# A nanobody interface on 2-hydroxyisocaproyl-CoA dehydratase activator

Exposed carboxylates are costly to bury, because a binder must replace the hydrogen bonds they make with water. This site on 2-hydroxyisocaproyl-CoA dehydratase activator set acidic loops beside a partly nonpolar helix, presenting a nanobody with two kinds of chemistry in a small area. All structures and binding outcomes described here were computed, and none was measured.

Target: MPLTAGIDIGSTYTKAVIAAEDGTILSKAIQPTGFRLGEAADRVYREALEQAGLEPGDVDYVVATGFGRHQNEISDLKVTDLTAAARGVRMLFPDTRTILDVGGQTMKASKIGPDGKVKSFRLNDKCAAGTGAFLEKTARYMGYSTLEIGPLVETSKDPVPISGVCAVFAESEVINHLSQGAAPADIMHGAIVSLVGRSVQLLKRVGMEPEFTLIGGILRFRRMVEVVKEHLRSPVNVPEGDLVQFVPALGAAVLGQQRLRKLQEEAA

Starting nanobody: EVQLVESGGGLVQAGESLRLSCAASGSIFDILSMGWYRQPPGKQREGVAAIRRAGREWYAESVKGRFAISKANAKNTVYLQMNSLRPEDTAVYYCKVSVAGRVYWGQGTQVTVSS

Modelled complex:
């Protein structure tokens, strides 16, 4: 059975997935990208191989994606992160028509046609208010780390209003709410509500249609999903566990499998 | 079906060279990768070198700089040039060929390196 790998060389994290023909995931690995993109790709790929008890010779095709996809000596094919994400989402949730990807530095909304291809997309890489950076800054003002956001917000009873126009205003709003006795959990919850409102505006610009799938590793906690569902007035698909941050790497591996199948069909 | 014919094994002295060949025949249009594995006496089979369709090469650390993999696409043949052989390279060497949907293994060829 042919094995393929997807390597997602992102600005913050580099991810690798090794998959079989049927989409079974043999391993997943994630490492900070750091400064040297090619070295990050090598490290994460080696980790994914070791995790699966595999050697590089056991993998028949490697597809790279992410902004750093051209900065490696491992891949046989390179695809855009939008293409890879679309394929990964469609494998996991075949009825998906709209993808919301909330990353630490960028937010992306894309619409997928019936054929699984990206029809349109919008991104936000200039305003932090619509990304994980907004939530991180809000948490930092209150003395919490990024990893503490999920557990903290789960204790919230009632979100406080946060305007969320831009990250610059978040500090003054946080300080004001704290001075009035608001719980940090409720402030953090309000920041999530504000981020999701901005995300919905981006989704409207792509011409969103159900079903909706949420991806993006840093923001996969339960409260975030609940707020998205509420704003969309719709169910939302979310990959289980940590898989939410591996979707483009999975999609790249699946595109590798599809490439191999096409080669077989052309040979017949 | 793909059929594999391996050749080139044998007995040599440390420091000498051997060249292994593996010719693939049958439904070979869609070969994705070719490679060499070895099984030392009393140990599990391990990867040695591989070459993917696009020409990407891989080598185990223990053979880097000494072994070279290559292929002749017109002959559907993969080669392993083994230089500066050591007694630790003694093993049965297996050819592996991956095609869409299947992986094929050769019967193996013995390489013995005496001190």
């Amino acid at each position: 059975m042919p094995l393929t790998a997807g390597i997602d060389i992102g600005s913050t994290y580099t991810k690798a997935v090794i998959a079989a023909e049927d989409g079974t995931i043999l391993s997943k690995a994630i490492q900070p990208t750091g400064f040297r993109l090619g070295e990050a790709a090598d490290r994460v790929y080696r980790e994914a191989l070791e995790q699966a008890g595999l050697e590089p010779g056991d993998v028949d095709y490697v597809v790279a994606t992410g902004f750093g996809r051209h900065q490696n000596e491992i891949s046989d094919l390179k695809v855009t992160d939008l293409t890879a994400a679309a394929r990964g989402v469609r494998m996991l949730f075949p009825d998906t028509r709209t993808i919301l990807d909330v990353g630490g530095q960028t937010m992306k909304a894309s619409k997928i046609g019936p054929d699984g291809k990206v029809k349109s997309f919008r991104l936000n890489d200039k305003c932090a208010a619509g990304t994980g950076a907004f939530l991180e800054k809000t948490a930092r003002y209150m003395g919490y780390s990024t990893l503490e956001i999920g557990p903290l917000v789960e204790t919230s009873k009632d979100p406080v209003p946060i305007s969320g126009v831009c990250a610059v205003f978040a500090e003054s709003e946080v300080i004001n709410h704290l001075s009035q006795g608001a719980a940090p959990a409720d402030i953090m919850h309000g920041a999530i509500v504000s981020l999701v409102g901005r995300s919905v505006q981006l989704l409207k610009r792509v011409g969103m249609e159900p079903e909706f799938t949420l991806i993006g590793g840093i923001l996969r906690f339960r409260r975030m999903v609940e707020v998205v569902k509420e704003h969309l007035r719709s169910p939302v698909n979310v990959p289980e566990g940590d898989l939410v941050q591996f979707v483009p790497a999975l999609g790249a591996a699946v595109l590798g499998q599809q490439r191999l199948r096409k080669l077989q069909e052309e040979a017949a | 079906e793909v059929q594999l014919v391996e050749s080139g094994g044998g007995l040599v002295q440390a420091g000498e060279s051997l060249r292994l060949s593996c010719a693939a025949s049958g439904s070979i249009f869609d070969i994705l990768s070719m490679g060499w594995y070895r099984q030392p006496p009393g140990k599990q089979r391990e990867g040695v070198a591989a070459i993917r369709r696009a020409g990407r090469e891989w080598y185990a650390e223990s053979v880097k700089g000494r072994f070279a993999i290559s292929k002749a696409n017109a002959k559907n043949t993969v080669y392993l040039q083994m230089n500066s052989l050591r007694p630790e390279d003694t093993a049965v060497y297996y050819c592996k060929v991956s095609v869409a949907g299947r992986v094929y293994w050769g019967q193996g060829t013995q390489v013995t390196v005496s001190s």

Residues were numbered sequentially along each chain, without an antibody numbering scheme. All mutations were in the binder, and each variant was built from and compared with the working design, the best one up to that point.

## The rim of the site

A100L, in CDR3, left predicted binding about the same. Alanine and leucine both rested against Q264 on the target helix, so the larger side chain found no new partner. The starting sequence remained the working design.

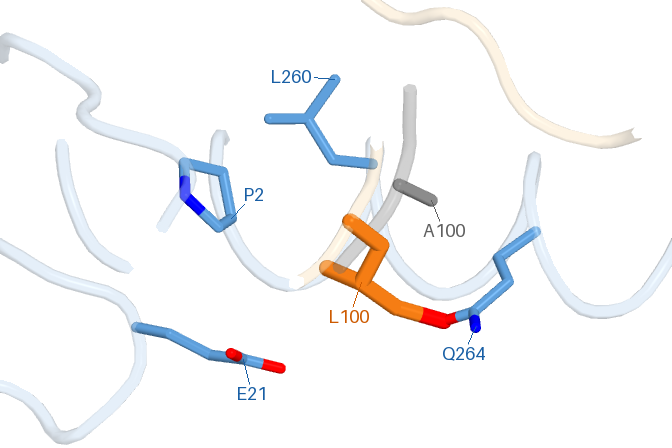
A100L near target P2, E21, L260 and Q264, with the old side chain gray, the new one orange and target residues blue. Dashes in these pictures mark polar contacts in a single prediction; some don't hold up in repeat predictions, and the text doesn't count them.

W58M, in CDR2, was computed to be roughly neutral and was not kept. Methionine preserved tryptophan's contact with target P56 and also reached R46, but the pose shifted. Among the resulting exchanges, binder R56 gained a salt bridge to target D42 while binder S33 lost its hydrogen bond to target D60. Gains and losses may have offset each other.

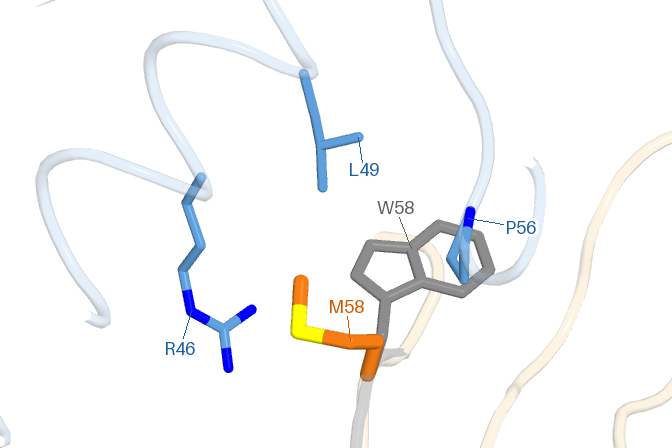
W58M near target R46, L49 and P56, with the old binder laid onto the new pose.

## The acidic loops and their surroundings

S98R, in CDR3, gave stronger predicted binding. Serine had hydrogen-bonded to target D60, whereas arginine formed a salt bridge with it, lay along target D58 and hydrogen-bonded to that residue's backbone. A long cation plausibly suited these neighboring aspartates, enough to outweigh the lost contacts of binder K96 with target G57 and binder A100 with target Q264. This variant became the working design.

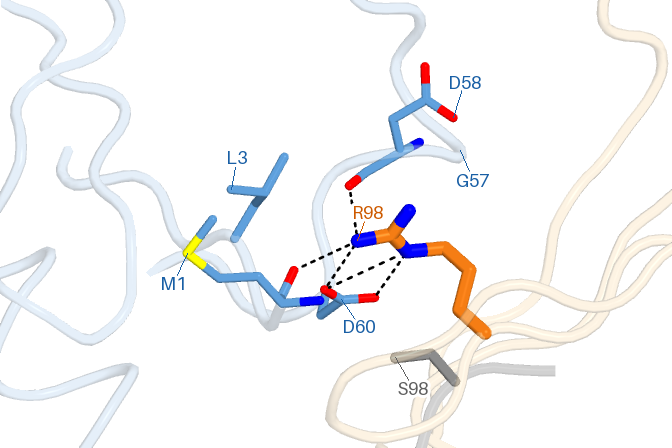
S98R beside target M1, G57, D58 and D60.

R56V/G101E was expected to be a weaker binder and was set aside. In CDR2, R56 had hydrogen-bonded to the backbone of target E73 and S75, though it lay near the like charge of K78; valine only grazed this loop. In CDR3, E101 gained a backbone hydrogen bond to target M1 but brought its negative charge close to E21. Binder R98 also lost its bond to the target D58 backbone. The cost could not be assigned to either mutation alone.

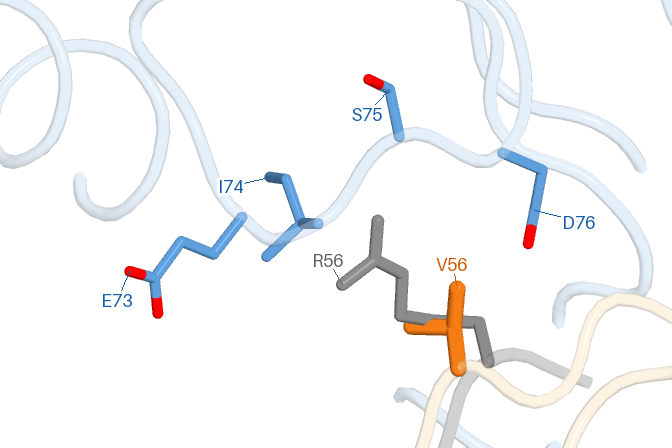
R56V beside target E73, I74, S75 and D76.

The predicted effect of A54L/R56I, both in CDR2, was strongly negative, and the pair was discarded. A54 had sat against target D76, and R56 had bonded to the adjoining backbone. No reliable pose emerged, so crowding by two bulky nonpolar groups at this polar loop remained only a conjecture.

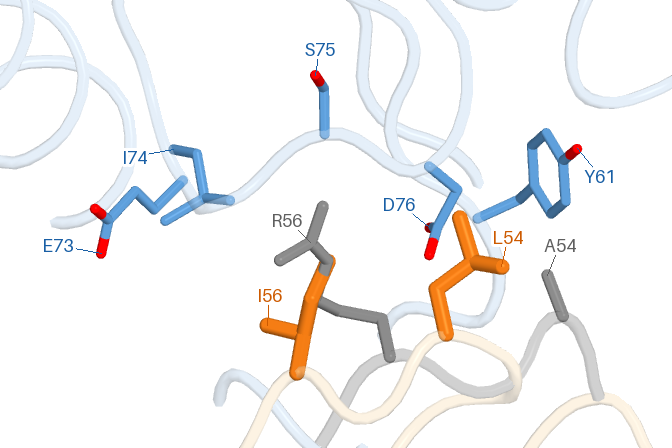
A54L/R56I near target Y61, E73, I74, S75 and D76.

D30G/S33T, in CDR1, made predicted binding much stronger. Position 30 only brushed target Q264 before and after. S33 by then had little contact with target G57 and D60, whereas T33 hydrogen-bonded to D60. Threonine's branch may have held the hydroxyl in place, and removing an aspartate may have eased repulsion from the acidic site, but the two effects were not separated. Both mutations entered the working design.

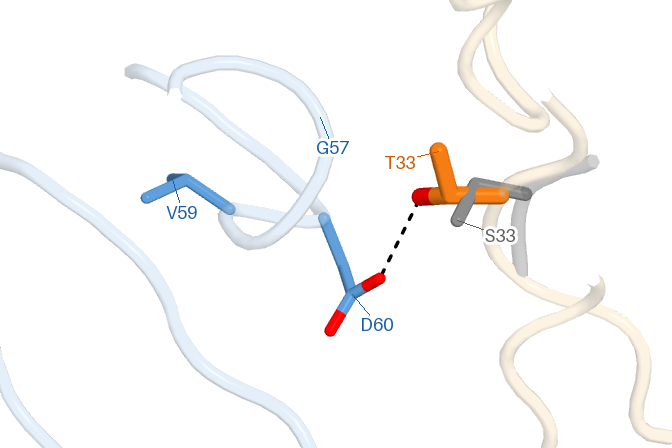
S33T beside target G57, V59 and D60.

## The arginines of CDR2 and CDR3

R52K/A100G was computed to be highly unfavorable and was dropped. In CDR2, R52 had formed a salt bridge with target D76, lain against D60 and V62, and hydrogen-bonded to the backbone of V59 and I74. Binder A100 had touched target P2. The variant could not be placed with confidence. Lysine retains the charge but lacks arginine's broad array of hydrogen-bond donors, a plausible explanation, although the glycine may also have contributed.

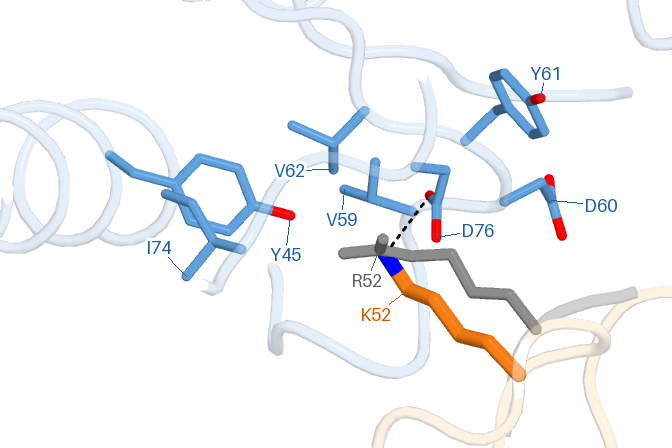
R52K among target V59, D60, V62, I74 and D76.

R98G/A100I was expected to be a far weaker binder and was not adopted. Glycine removed the side chain that had paired with target D60 and bonded to the backbone of M1 and D58, while isoleucine added bulk near target P2. With no dependable model of the complex, loss of the arginine was a likely but unproven cause.

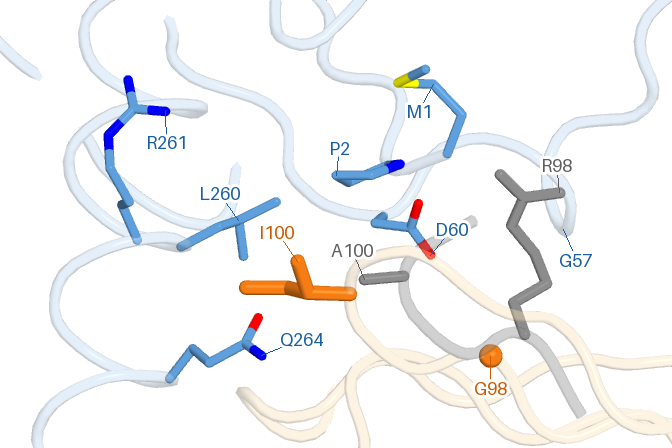
R98G/A100I near target M1, P2, D60, L260 and Q264.

Predicted binding was also much weaker for R98E/G101K, which was rejected. Its binding geometry remained uncertain, but glutamate would presumably be repelled by target D58 and D60. The lysine, replacing a glycine that had skimmed target M1 and P2, evidently did not compensate.

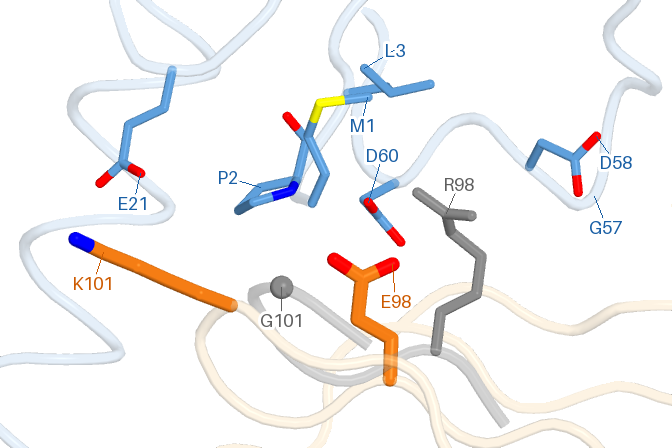
R98E/G101K near target M1, P2, E21, D58 and D60.

A54T/R56V had little net predicted effect, leaving the working design unchanged. T54 kept alanine's contacts with target Y61 and D76 and added a hydrogen bond to D76. V56 gave up arginine's backbone bonds and its proximity to target K78, settling against D76 instead. Binder R56 was therefore replaceable in this context, perhaps because the new hydroxyl made up for it.

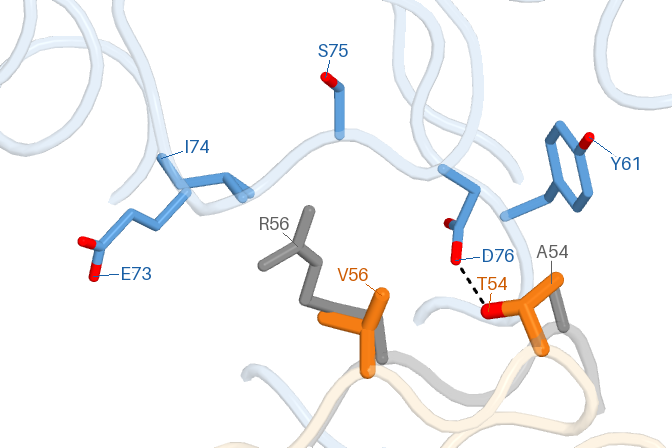
A54T/R56V beside target Y61, E73, S75 and D76.

R98K was computed to be unfavorable, and arginine was retained. Lysine preserved the salt bridge to target D60 and the hydrogen bond to the D58 backbone, but lost the bond to M1 and the close fit along D58. New contacts from binder F29 to target Q264 and A267 did not make up the difference. This single mutation suggested that arginine's shape and additional donors mattered beyond its charge.

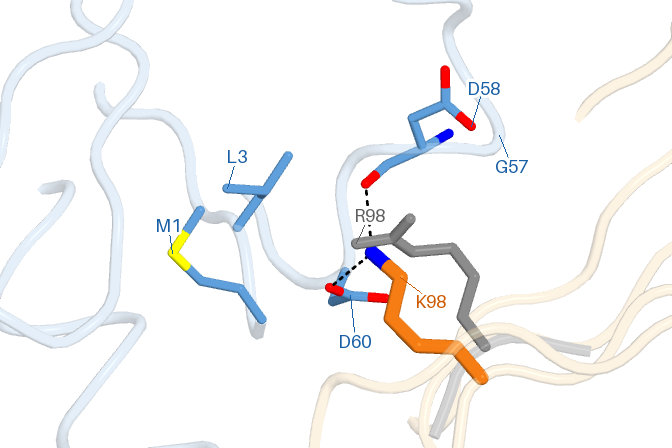
R98K beside target M1, D58 and D60.

## The helix face and the target N terminus

The predicted effect of R53I/V99A was positive. In CDR2, R53 had hydrogen-bonded to the backbone of target L263, whereas isoleucine nestled against L263 and Q264, probably a better match for this partly nonpolar surface. In CDR3, V99 had lacked a steady partner, and alanine only just reached target M1. Binder L32 also gained contact with target L260, and binder A100 formed a backbone hydrogen bond with target M1. The pair was carried forward, its individual contributions unresolved.

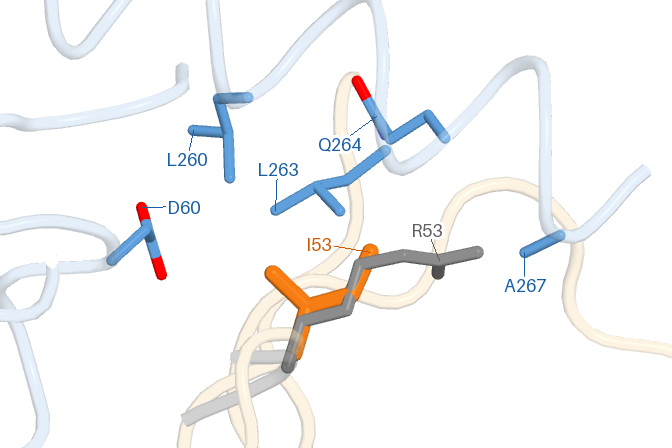
R53I near target L260, L263, Q264 and A267.

I53T/K96F weakened predicted binding and was not kept. The smaller, polar threonine made only glancing contact with target L260 and L263. In CDR3, phenylalanine gave up K96's salt bridge to target D58 and scarcely met G57. Either loss could have accounted for the result.

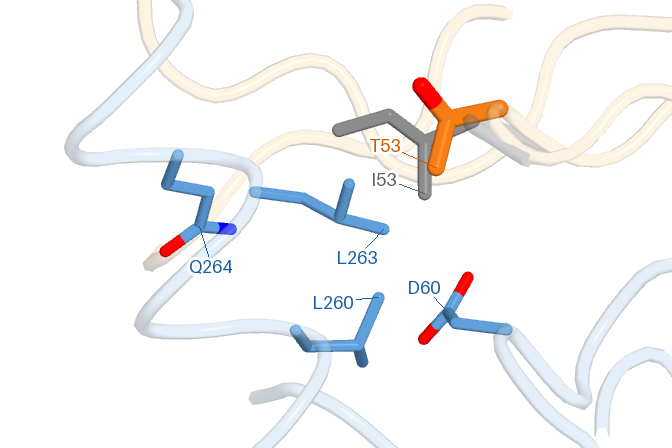
I53T near target L260, L263 and Q264.

L32K/A54G was expected to be a weaker binder and was passed over. In CDR1, L32 had spanned target P2, D60, L260 and Q264; lysine kept only D60, now with a salt bridge. G54 lost alanine's contacts with target Y61 and D76. Nearby interactions rearranged, including loss of the hydrogen bond from binder Y37 to target D58. The added ion pair apparently did not repay these losses.

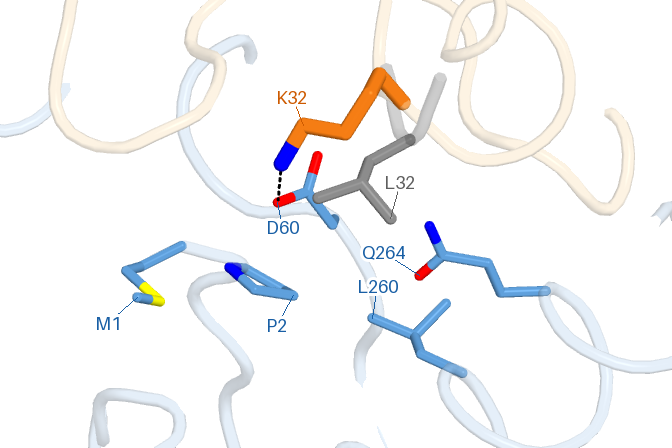
L32K among target P2, D60, L260 and Q264.

L32F/A100P left predicted binding essentially level and did not replace the working design. Phenylalanine reached the same target residues as leucine, consistent with room for either nonpolar group. Proline, which has no amide hydrogen, lost the backbone bond to target M1 and lightly touched Q264, while binder R98 gained packing against target D60.

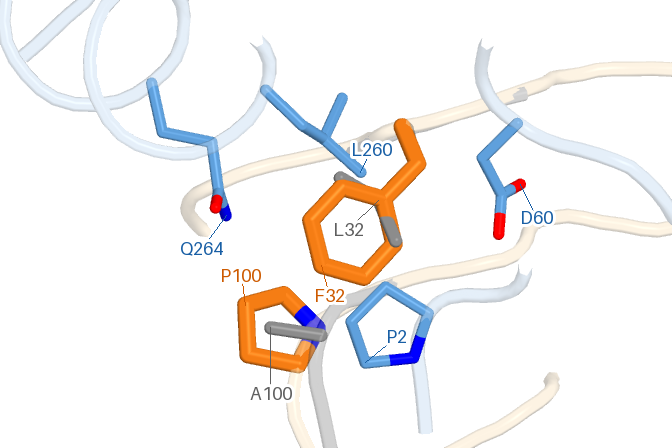
L32F/A100P near target P2, D60, L260 and Q264.

## The interface as a whole

The best design carried D30G/S33T/R53I/S98R/V99A. It had a confidently modelled interface and was expected to be a much stronger binder than the starting nanobody.

Final nanobody: EVQLVESGGGLVQAGESLRLSCAASGSIFGILTMGWYRQPPGKQREGVAAIRIAGREWYAESVKGRFAISKANAKNTVYLQMNSLRPEDTAVYYCKVRAAGRVYWGQGTQVTVSS

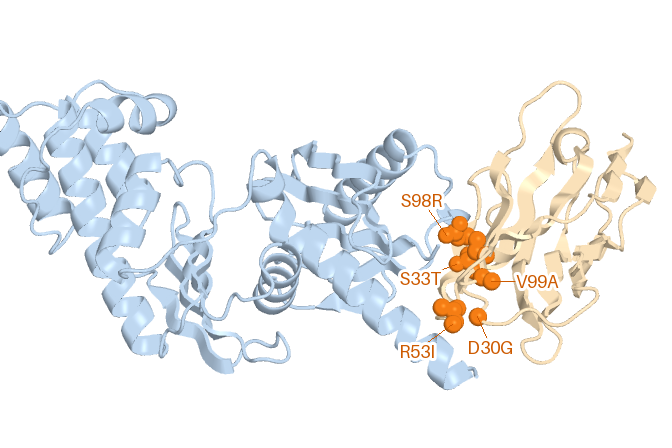
The final complex, with the target pale blue, the binder pale orange and side chains that differ from the start shown as orange spheres.

The predictions favored cations and hydrogen-bond donors facing the target's aspartates. Binder R98 at target D60 had the clearest support, outperforming both serine and lysine. The favored arrangement also placed binder T33 at target D60, binder K96 and Y37 at target D58, and binder R52 at target D76. Toward target L260, L263 and Q264, the predictions favored nonpolar side chains: leucine or phenylalanine at binder position 32 and isoleucine at 53, with glycine at nearby position 30. Alanine or threonine suited binder position 54, while 56, 58 and 100 tolerated some substitutions.

The predictions argued against shortening binder R98 or reversing its charge. On the less direct evidence of paired mutations, they also disfavored replacing binder R52 or K96, putting lysine at 32 or threonine at 53, and placing bulky nonpolar residues at 54 and 56 together.